User: Which surface of pimeloyl-ACP methyl ester carboxylesterase, from Actinomycetota, does this nanobody cover?

Target: MANIVLVGGAWIGAWAWRAVTPELRAAGHQVYPLTLTGFGDRAHLGTPETDLSDHVQDVIAAIEAEELTDVVLVGHSYAGSVVTVVADRIPERLAKVIYVAGVTPEHGKRLFDLIPGVEEIMQAMADAEGDGWRIPFISDETLDLYYGEHGLTGQHLGWLRTHAHGVPIATHREVIKLATPDSSPVPRVFVHCTGDGPAHELPHYGRDWVRAEIATGHWPMATKPVELAALLDRLVVA

Starting nanobody: DVQLQASGGGSVQAGGSLRLSCVASQNIRILLNMGWYRQVPGSQRERVALIFAEITKYAGSVEGRFTISRDNAKNSIYLQMNNLKPEDSAVYYCRAELVKEYWGQGTQVTVSS

The two are predicted to dock like this:
């Protein structure tokens, strides 16, 4: 039995884990799927200033309010940045961090610094469709180009588009600061989605992270939720 | 609105080369998913090549023969088409994305055997 906190990336919220959560609960875990401020079904709470620090506080506050310890903290995509900072700030609460196709941030850099040119593009999208500060969900063509063999077709894609919301661009502009960037007492597991695009490959850090794979694209909670839940269940005890 | 002006089509013998150009009315550094599509009468428009940030993607039928590139200073993208085959004959359209998709007027490419 573990306390599992699930944090989804850009455009999604707790609802994206809807098929994963029951599988993990059936395996005997306490499961806490979260929606970050300004994301998903909390989009109405976002502001132009909503940033990574707000999201770090969202996760910390949830862990503290539920009085959780030995937390398995799962970060998907963008939320890899959030969970990395959470692990830096409250390592005593965490048993491990699991990245599911997660961003692995660099101390001293912004998320926009990791992909040259992307900030200008995302600001233009926000200007055009997001009131100047919300990054909208992307087109089919951009999904195919940027996210590789993502597996989002028909029903899965329709579901994401219906419920996705634009996300505050300021979350990508905050410089990430870690107290222990080269050493952490919290074990790390990286789950690689083999269908993901090249922009989401784990860089070589020289860290002793556990590596695992799932044979699907960037959103395994949508395309392979039962397999993802079984994998996460195994990684909790490992 | 984004306006796209495609040019560079023409007639060429099989094995030859052509270079298509597409000039945008806006700074292409902010345009998403720019690329080239082609269409033969009676068929659906086919994706040929795309460029997004530093990522390129090609249709399997043209990979290794066609190269998409861009020149931000000229607000242009290009399609270098080498080793052309008769089946490459089509009207070629450039496309860009921002709020919505924008299409240039087509430019005809004809490859004779």
């Amino acid at each position: 039995m573990a306390n599992i906190v699930l944090v989804g990336g850009a455009w999604i919220g707790a609802w994206a884990w809807r098929a994963v959560t029951p599988e993990l609960r059936a395996a005997g875990h306490q499961v806490y799927p979260l929606t970050l401020t300004g994301f998903g079904d909390r989009a109405h709470l976002g502001t132009p200033e909503t940033d990574l620090s707000d999201h770090v506080q969202d996760v910390i506050a949830a862990i503290e309010a539920e009085e959780l310890t030995d937390v398995v903290l799962v970060g998907h995509s963008y939320a890899g940045s959030v969970v990395t900072v959470v692990a830096d700030r409250i390592p005593e609460r965490l048993a491990k961090v699991i990245y599911v196709a997660g961003v692995t941030p660099e101390h001293g850099k912004r998320l926009f610094d990791l992909i040259p040119g992307v900030e200008e593009i995302m600001q233009a999208m926000a200007d055009a469709e997001g009131d100047g500060w919300r990054i909208p969900f992307i087109s089919d063509e951009t999904l195919d180009l940027y996210y590789g063999e993502h597996g989002l077709t028909g029903q899965h894609l329709g579901w994401l588009r219906t419920h996705a919301h634009g996300v505050p661009i300021a979350t990508h502009r905050e410089v990430i600061k870690l107290a222990t960037p080269d050493s952490s007492p919290v074990p790390r597991v990286f789950v690689h989605c083999t269908g993901d695009g090249p922009a989401h490959e784990l860089p070589h850090y020289g860290r002793d992270w556990v590596r695992a794979e799932i044979a699907t694209g960037h959103w395994p909670m949508a395309t392979k939720p039962v397999e993802l839940a079984a994998l996460l269940d195994r990684l909790v005890v490992a | 609105d984004v306006q796209l002006q495609a040019s560079g089509g023409g007639s060429v013998q099989a094995g030859g080369s052509l270079r298509l150009s597409c000039v945008a009315s806006q700074n292409i550094r902010i345009l998403l998913n720019m690329g080239w599509y082609r269409q033969v009468p009676g068929s659906q428009r086919e994706r040929v090549a795309l460029i997004f940030a530093e990522i390129t993607k090609y249709a399997g039928s043209v990979e290794g023969r066609f190269t998409i590139s861009r020149d931000n200073a000229k607000n242009s993208i290009y399609l270098q088409m080498n080793n052309l085959k008769p089946e490459d004959s089509a009207v070629y359209y450039c496309r860009a994305e921002l709020v919505k998709e924008y299409w240039g007027q087509g430019t005809q490419v004809t490859v004779s055997s």

Expert: It covers two helical stretches, where target Ile121, Met125, Leu145 and Tyr146 form a hydrophobic patch bordered by acidic residues. All structures and outcomes here are computed predictions, untested by experiment. Numbering is sequential along each chain, not by an antibody scheme; residues named up to 101 are the binder's, and those from 115 onward are the target's.

User: Binder Leu32 rests on target Ile121 and Met125, and Asn33 on Glu141 and Thr142. What happens with Leu32→Phe and Asn33→Lys in CDR1?

Expert: This mutant ranks lower and has no reliable placement. Either larger side chain might crowd the interface, and the start remains the parent sequence.

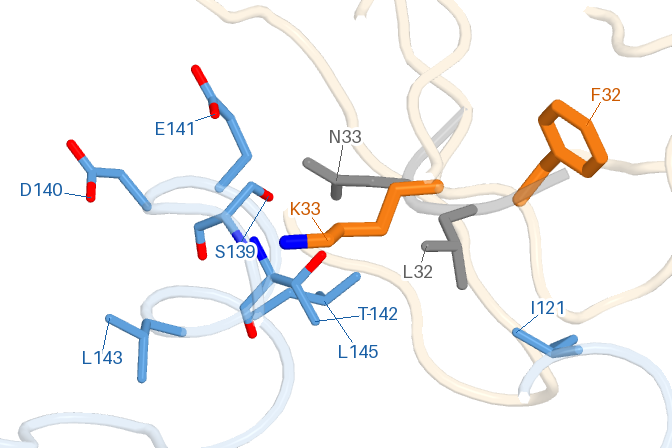
Leu32→Phe and Asn33→Lys are overlaid on the earlier pose near Ile121 and Thr142, with old side chains gray, new ones orange and target residues blue. Each close-up shows one of several predicted models, with close polar atoms joined by dashes; only those that persist from model to model count as bonds in the text.

User: What about Ala53→Met and Ile55→Arg in CDR2, with Val99→Thr in CDR3? Ala53 grazes Ile121, Ile55 covers Leu145 and Tyr146, and Val99 meets Ala128 and Glu129.

Expert: Together they are predicted to be advantageous, and all enter the parent sequence. Met53 reaches Ile115 and Ile121, while Arg55 keeps the old packing and hydrogen-bonds to the Tyr146 backbone. Thr99 adds contact with Met125 and a hydrogen bond to Glu129. These gains plausibly outweigh a lost salt bridge between binder Arg29 and target Glu120.

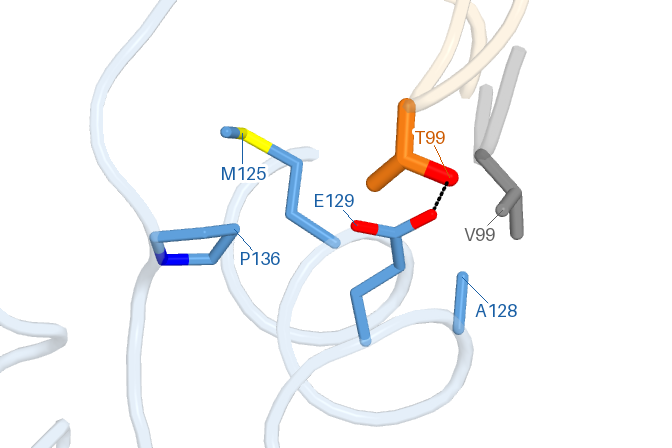
Val99→Thr is shown with target Met125, Ala128 and Glu129.

User: Arg29 now only brushes Glu120 and Ile121, while Glu97 hydrogen-bonds to Ser139 near Glu141. How do Arg29→Lys and Glu97→Arg fare?

Expert: They rank far lower, with no dependable pose. Arginine looks attractive beside an acid, but its bulk or the loss of the serine bond may cost more.

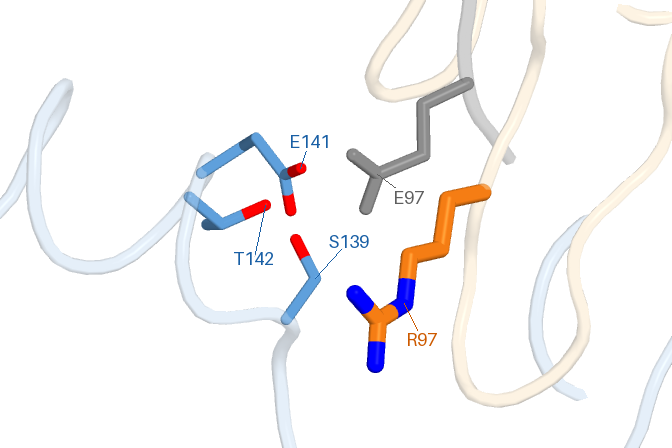
Glu97→Arg is shown with target Ser139 and Glu141.

User: And Ile30→Asn, Phe52→Arg and Leu98→Phe? Ile30 touches Ala124, Phe52 lies against Ile121, Leu145 and Tyr146, and Leu98 against Ala124 and Met125.

Expert: The combination is predicted to be severely damaging, and its position is unresolved. Putting a charge on the hydrophobic patch is one possible cause.

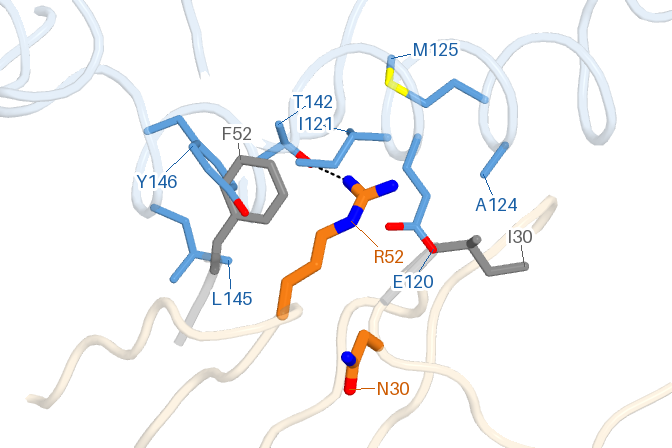
Phe52→Arg and Ile30→Asn appear with target Ala124, Leu145 and Tyr146.

User: Arg95 forms a salt bridge with Glu141. Suppose Arg95→Tyr joins Arg29→Tyr and Ile30→Pro, beside the helix carrying Ala124?

Expert: That mutant ranks lower. Tyr95 hydrogen-bonds to Glu141 without pairing its charge, and neither Tyr29 nor Pro30 holds a contact. Binder Leu31 moves onto the target while Leu32 leaves Met125, suggesting an unfavorable loop shift.

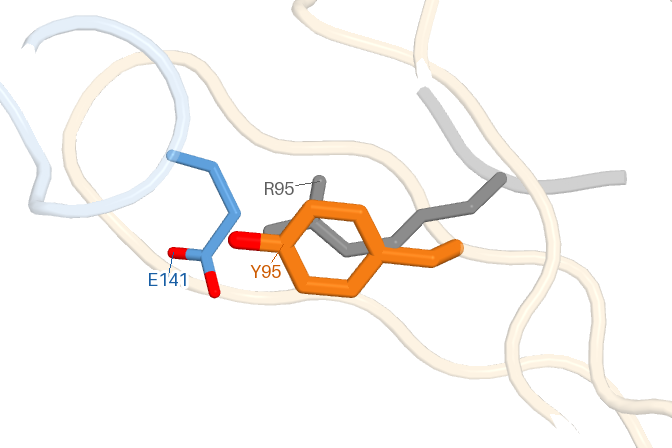
Arg95→Tyr is shown beside target Glu141.

User: Leu32 and Leu98 both touch Met125. What do Leu32→Ile and Leu98→Ser do?

Expert: They are predicted to destabilize the complex greatly, leaving no trustworthy pose. Serine removes hydrophobic surface and isoleucine branches closer to the backbone, so either could spoil the fit.

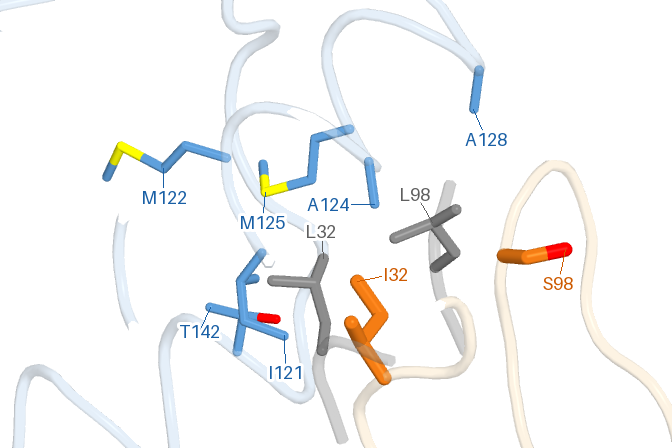
Leu32→Ile and Leu98→Ser appear with target Ile121, Ala124 and Met125.

User: How about Ile30→Phe, at the Ala124 contact, with Leu32→Val, at Ile121 and Met125?

Expert: The pair ranks lower. Phe30 meets Glu120 and Ala124, and Asn33 gains contacts, but Val32 loses Met125 and scarcely reaches Ile121. Arg55 also loses its hydrogen bond. Valine may be too short here.

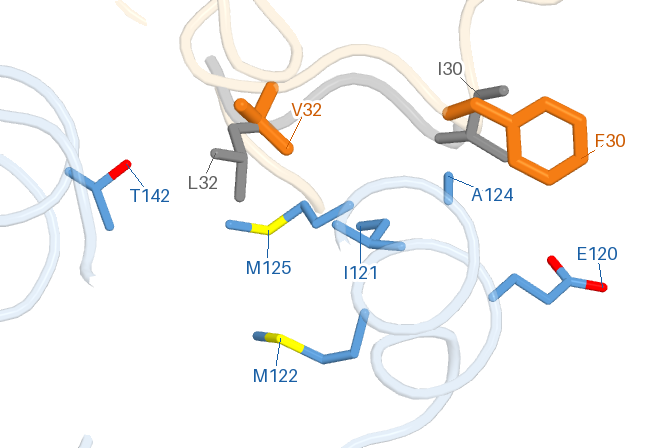
Leu32→Val and Ile30→Phe appear with target Glu120, Ile121 and Met125.

User: Consider Met53→Leu, Thr56→Ala and Leu98→Pro. Met53 touches Ile115 and Ile121, Thr56 skims Leu145, and Leu98 covers Ala124 and Met125.

Expert: These replacements are predicted to be damaging. Ala56 still skims Leu145, but Leu53 loses Ile115, Pro98 loses Ala124, and Thr99 leaves Met125. The thinner packing probably matters, although binder Lys57 regains Leu145.

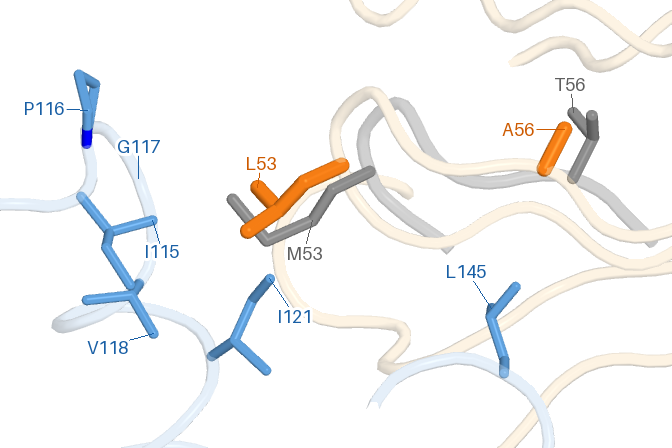
Met53→Leu and Thr56→Ala appear with target Ile115, Ile121 and Leu145.

User: What of Ile30→Val, Glu97→His and Thr99→Glu? Ile30 touches Ala124, and the other two hydrogen-bond to Ser139 and Glu129, respectively.

Expert: The mutant ranks much lower and cannot be placed with confidence. Glu99 might repel target Glu129, and histidine might not preserve the serine bond.

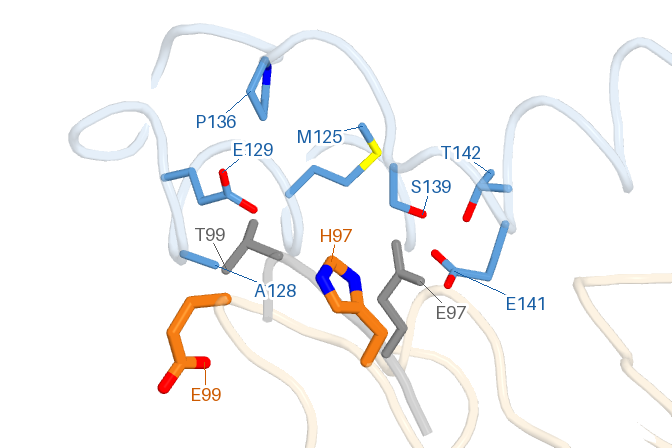
Thr99→Glu and Glu97→His appear with target Glu129, Ser139 and Glu141.

User: And Leu32→Thr and Phe52→Ile, both on the hydrophobic patch, with Lys57→Asn, where lysine grazes Asp144 and Leu145?

Expert: Strong destabilization of the complex is predicted, with no clear pose. Shrinking two hydrophobic side chains likely leaves the patch poorly covered.

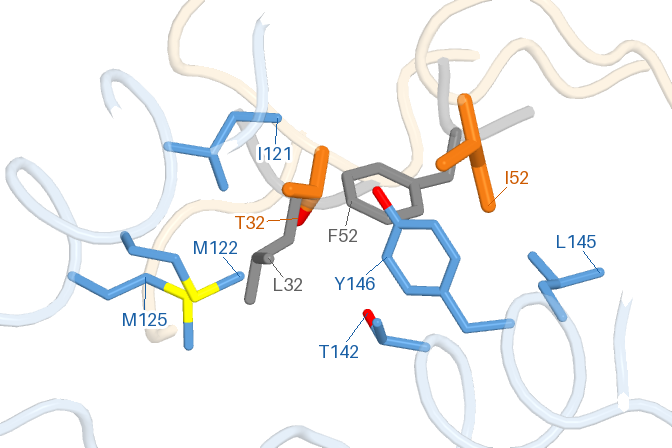
Leu32→Thr and Phe52→Ile appear with target Ile121, Met125 and Tyr146.

User: What if that lightly engaged lysine changes by Lys57→Gln, alongside Arg95→Lys at the Glu141 salt bridge?

Expert: This mutant ranks higher and becomes the parent sequence. Lys95 keeps the bridge, while Gln57 only brushes Leu145. Binder Arg47 switches its salt bridge from Asp144 to Glu141, the Leu32 backbone hydrogen-bonds to Tyr146, and Asn33 meets Leu145. Phe52 gives up Ile121 and Leu50 gives up Glu141. The gain may come from this resettling, though neither replacement is isolated.

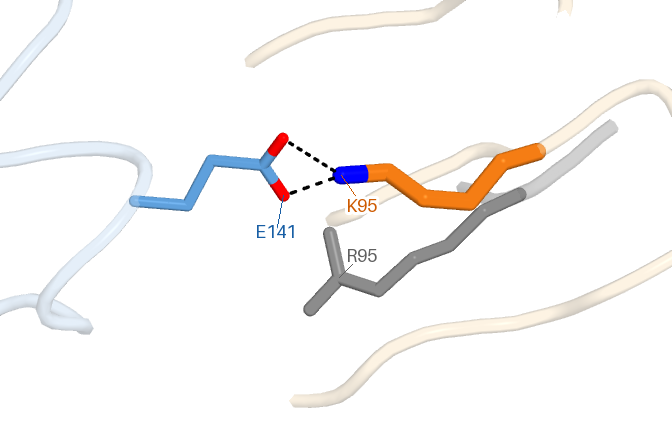
Arg95→Lys is shown beside target Glu141.

User: Now Ile30 touches Glu120 and Ala124, Glu54 has no lasting contact, and Glu97 hydrogen-bonds to Ser139 and Thr142. What follows from Ile30→Thr, Glu54→Ile and Glu97→Arg?

Expert: They are predicted to be very damaging, and no reliable arrangement emerges. Losing the hydrogen bonds of Glu97 is a plausible cause.

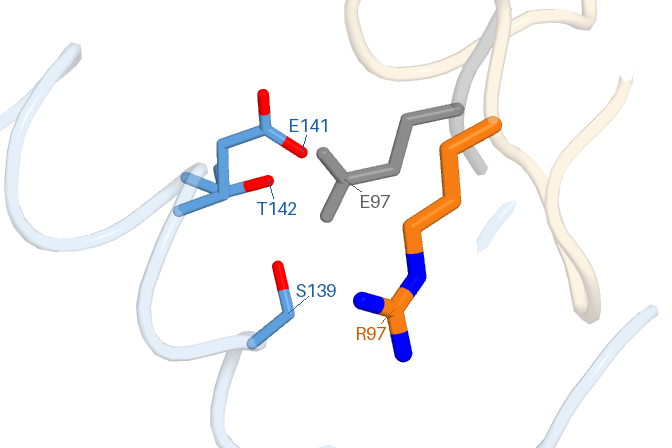
Glu97→Arg appears with target Ser139, Glu141 and Thr142.

User: How does Glu54→Ile do with Asn33→Ile and Met53→Leu? Asn33 hydrogen-bonds to Thr142 and touches Leu145, and Met53 now rests on Tyr146.

Expert: The set is predicted to be tolerated, ranking about level, so the parent sequence stays. Ile33 lies against Glu141, Thr142 and Leu145, Leu53 keeps Tyr146, and Ile54 finds no steady partner. Added packing may offset the lost hydrogen bond.

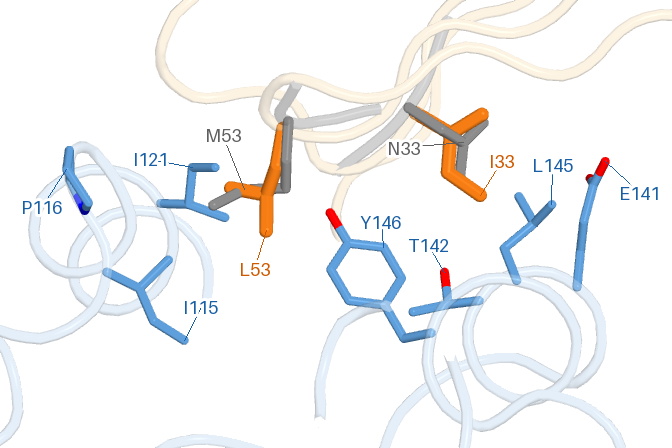
Asn33→Ile and Met53→Leu appear with target Thr142, Leu145 and Tyr146.

User: What about Ile30→Asn, Leu32→Phe and Asn33→Val? Leu32 now touches Ile121, Met125 and Thr142, between Ile30 on one helix and Asn33 on the other.

Expert: This mutant ranks far lower, without a credible pose. A phenyl ring may not fit leucine's space, though the other replacements could contribute.

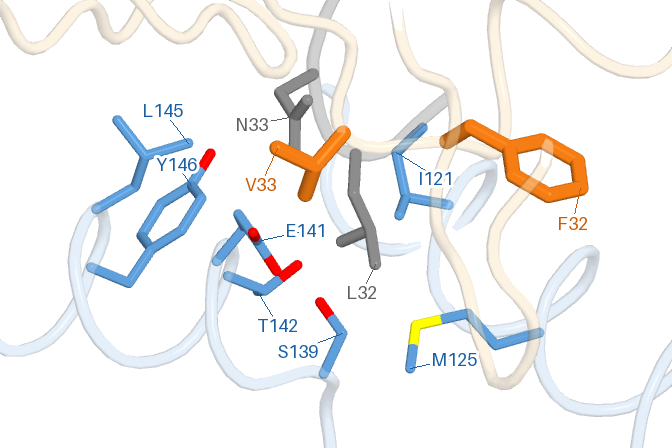
Asn33→Val and Leu32→Phe appear with target Met125, Thr142 and Leu145.

User: And Leu32→Val in that same space, with Phe52→Leu, where the ring covers Leu145 and Tyr146?

Expert: They are predicted to destabilize the complex sharply, leaving its geometry uncertain. Both remain hydrophobic, which suggests that size and shape matter too.

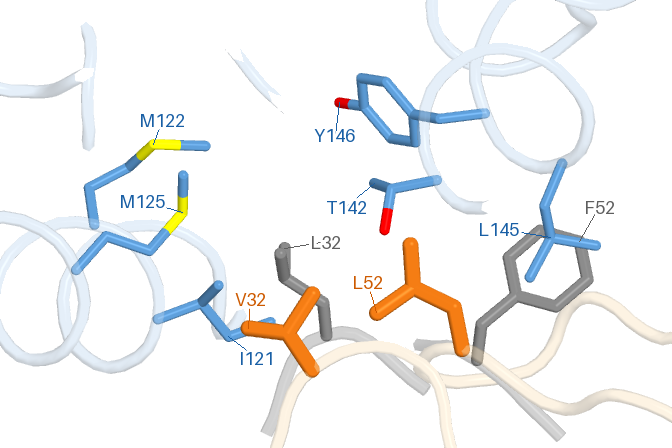
Leu32→Val and Phe52→Leu appear with target Ile121, Leu145 and Tyr146.

User: Suppose Ile30→Thr, at Glu120 and Ala124, is paired with Asn33→Ile, at Thr142 and Leu145?

Expert: The pair is predicted to stabilize the complex and joins the parent sequence. Thr30 keeps both contacts, and Ile33 packs against Glu141, Thr142 and Leu145, although Glu97 loses its bond to Thr142. Threonine may suit the polar edge while isoleucine fills out the interface.

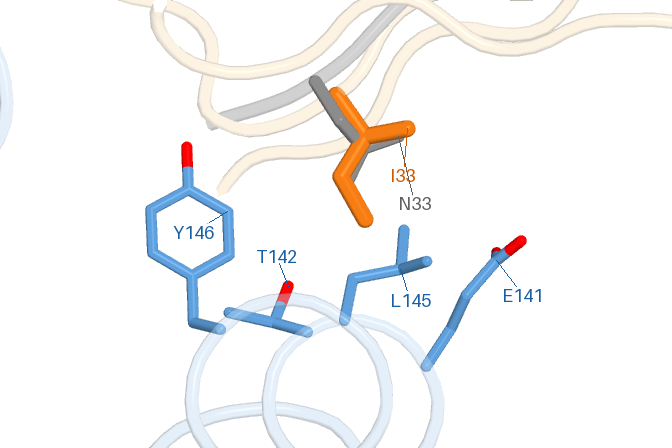
Asn33→Ile appears with target Glu141, Thr142 and Leu145.

User: Glu97 still bonds to Ser139, while Lys100 has no steady partner. What do Glu97→Arg and Lys100→Arg give?

Expert: They rank far lower, with no settled placement. Since the change at 100 is conservative and lacks a contact to disturb, Arg97 is the likelier cause.

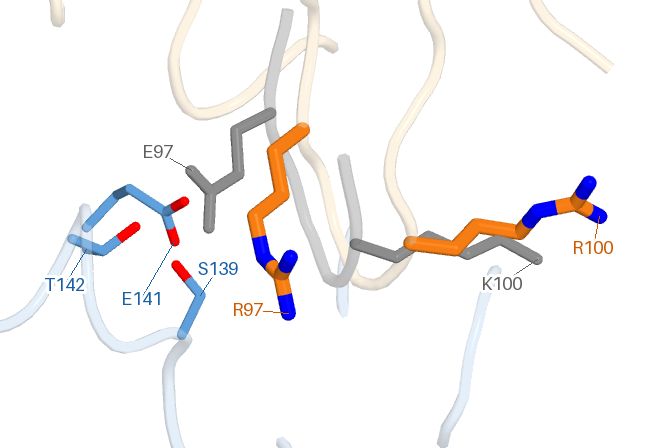
Glu97→Arg and Lys100→Arg appear with target Ser139 and Glu141.

User: Which design is best overall?

Expert: It carries Ile30→Thr, Asn33→Ile, Ala53→Met, Ile55→Arg, Lys57→Gln, Arg95→Lys and Val99→Thr. It ranks far higher than the start, and its interface is predicted with moderate confidence.

Final nanobody: DVQLQASGGGSVQAGGSLRLSCVASQNIRTLLIMGWYRQVPGSQRERVALIFMERTQYAGSVEGRFTISRDNAKNSIYLQMNNLKPEDSAVYYCKAELTKEYWGQGTQVTVSS

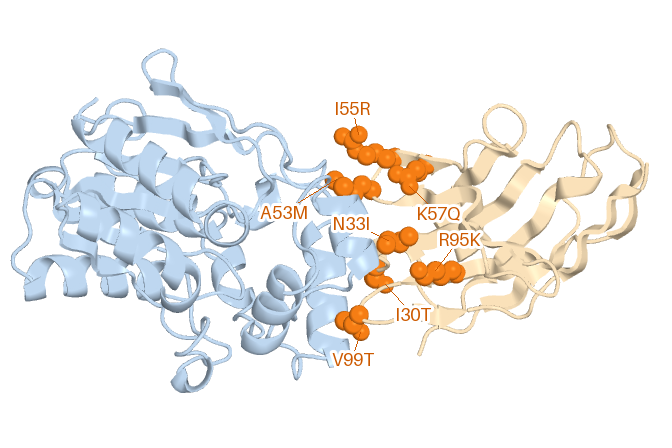
The whole final complex shows the target in pale blue, the binder in pale orange and side chains changed from the start as orange spheres.

User: What does this target want from a binder?

Expert: The predictions favor a closely fitted hydrophobic center: binder Leu32 spanning target Ile121, Met125, Thr142 and Tyr146, aromatic Phe52 on Leu145 and Tyr146, and Leu98 on Ala124 and Met125. Ile33 extends that packing, as does Met53, which ends up against Tyr146, Pro198 and Ala199, with Arg55 also on Pro198.

Around the center, they favor small polar threonines at 30 and 99, positive Arg47 and Lys95 paired with target Glu141, and Glu97 hydrogen-bonded to Ser139 despite the like charge nearby.

They argue against reshaping Leu32, Phe52 or Leu98, or putting arginine or histidine at 97. Every mutant doing so ranks lower, though each also carries other replacements, so these preferences are inferred from recurring patterns.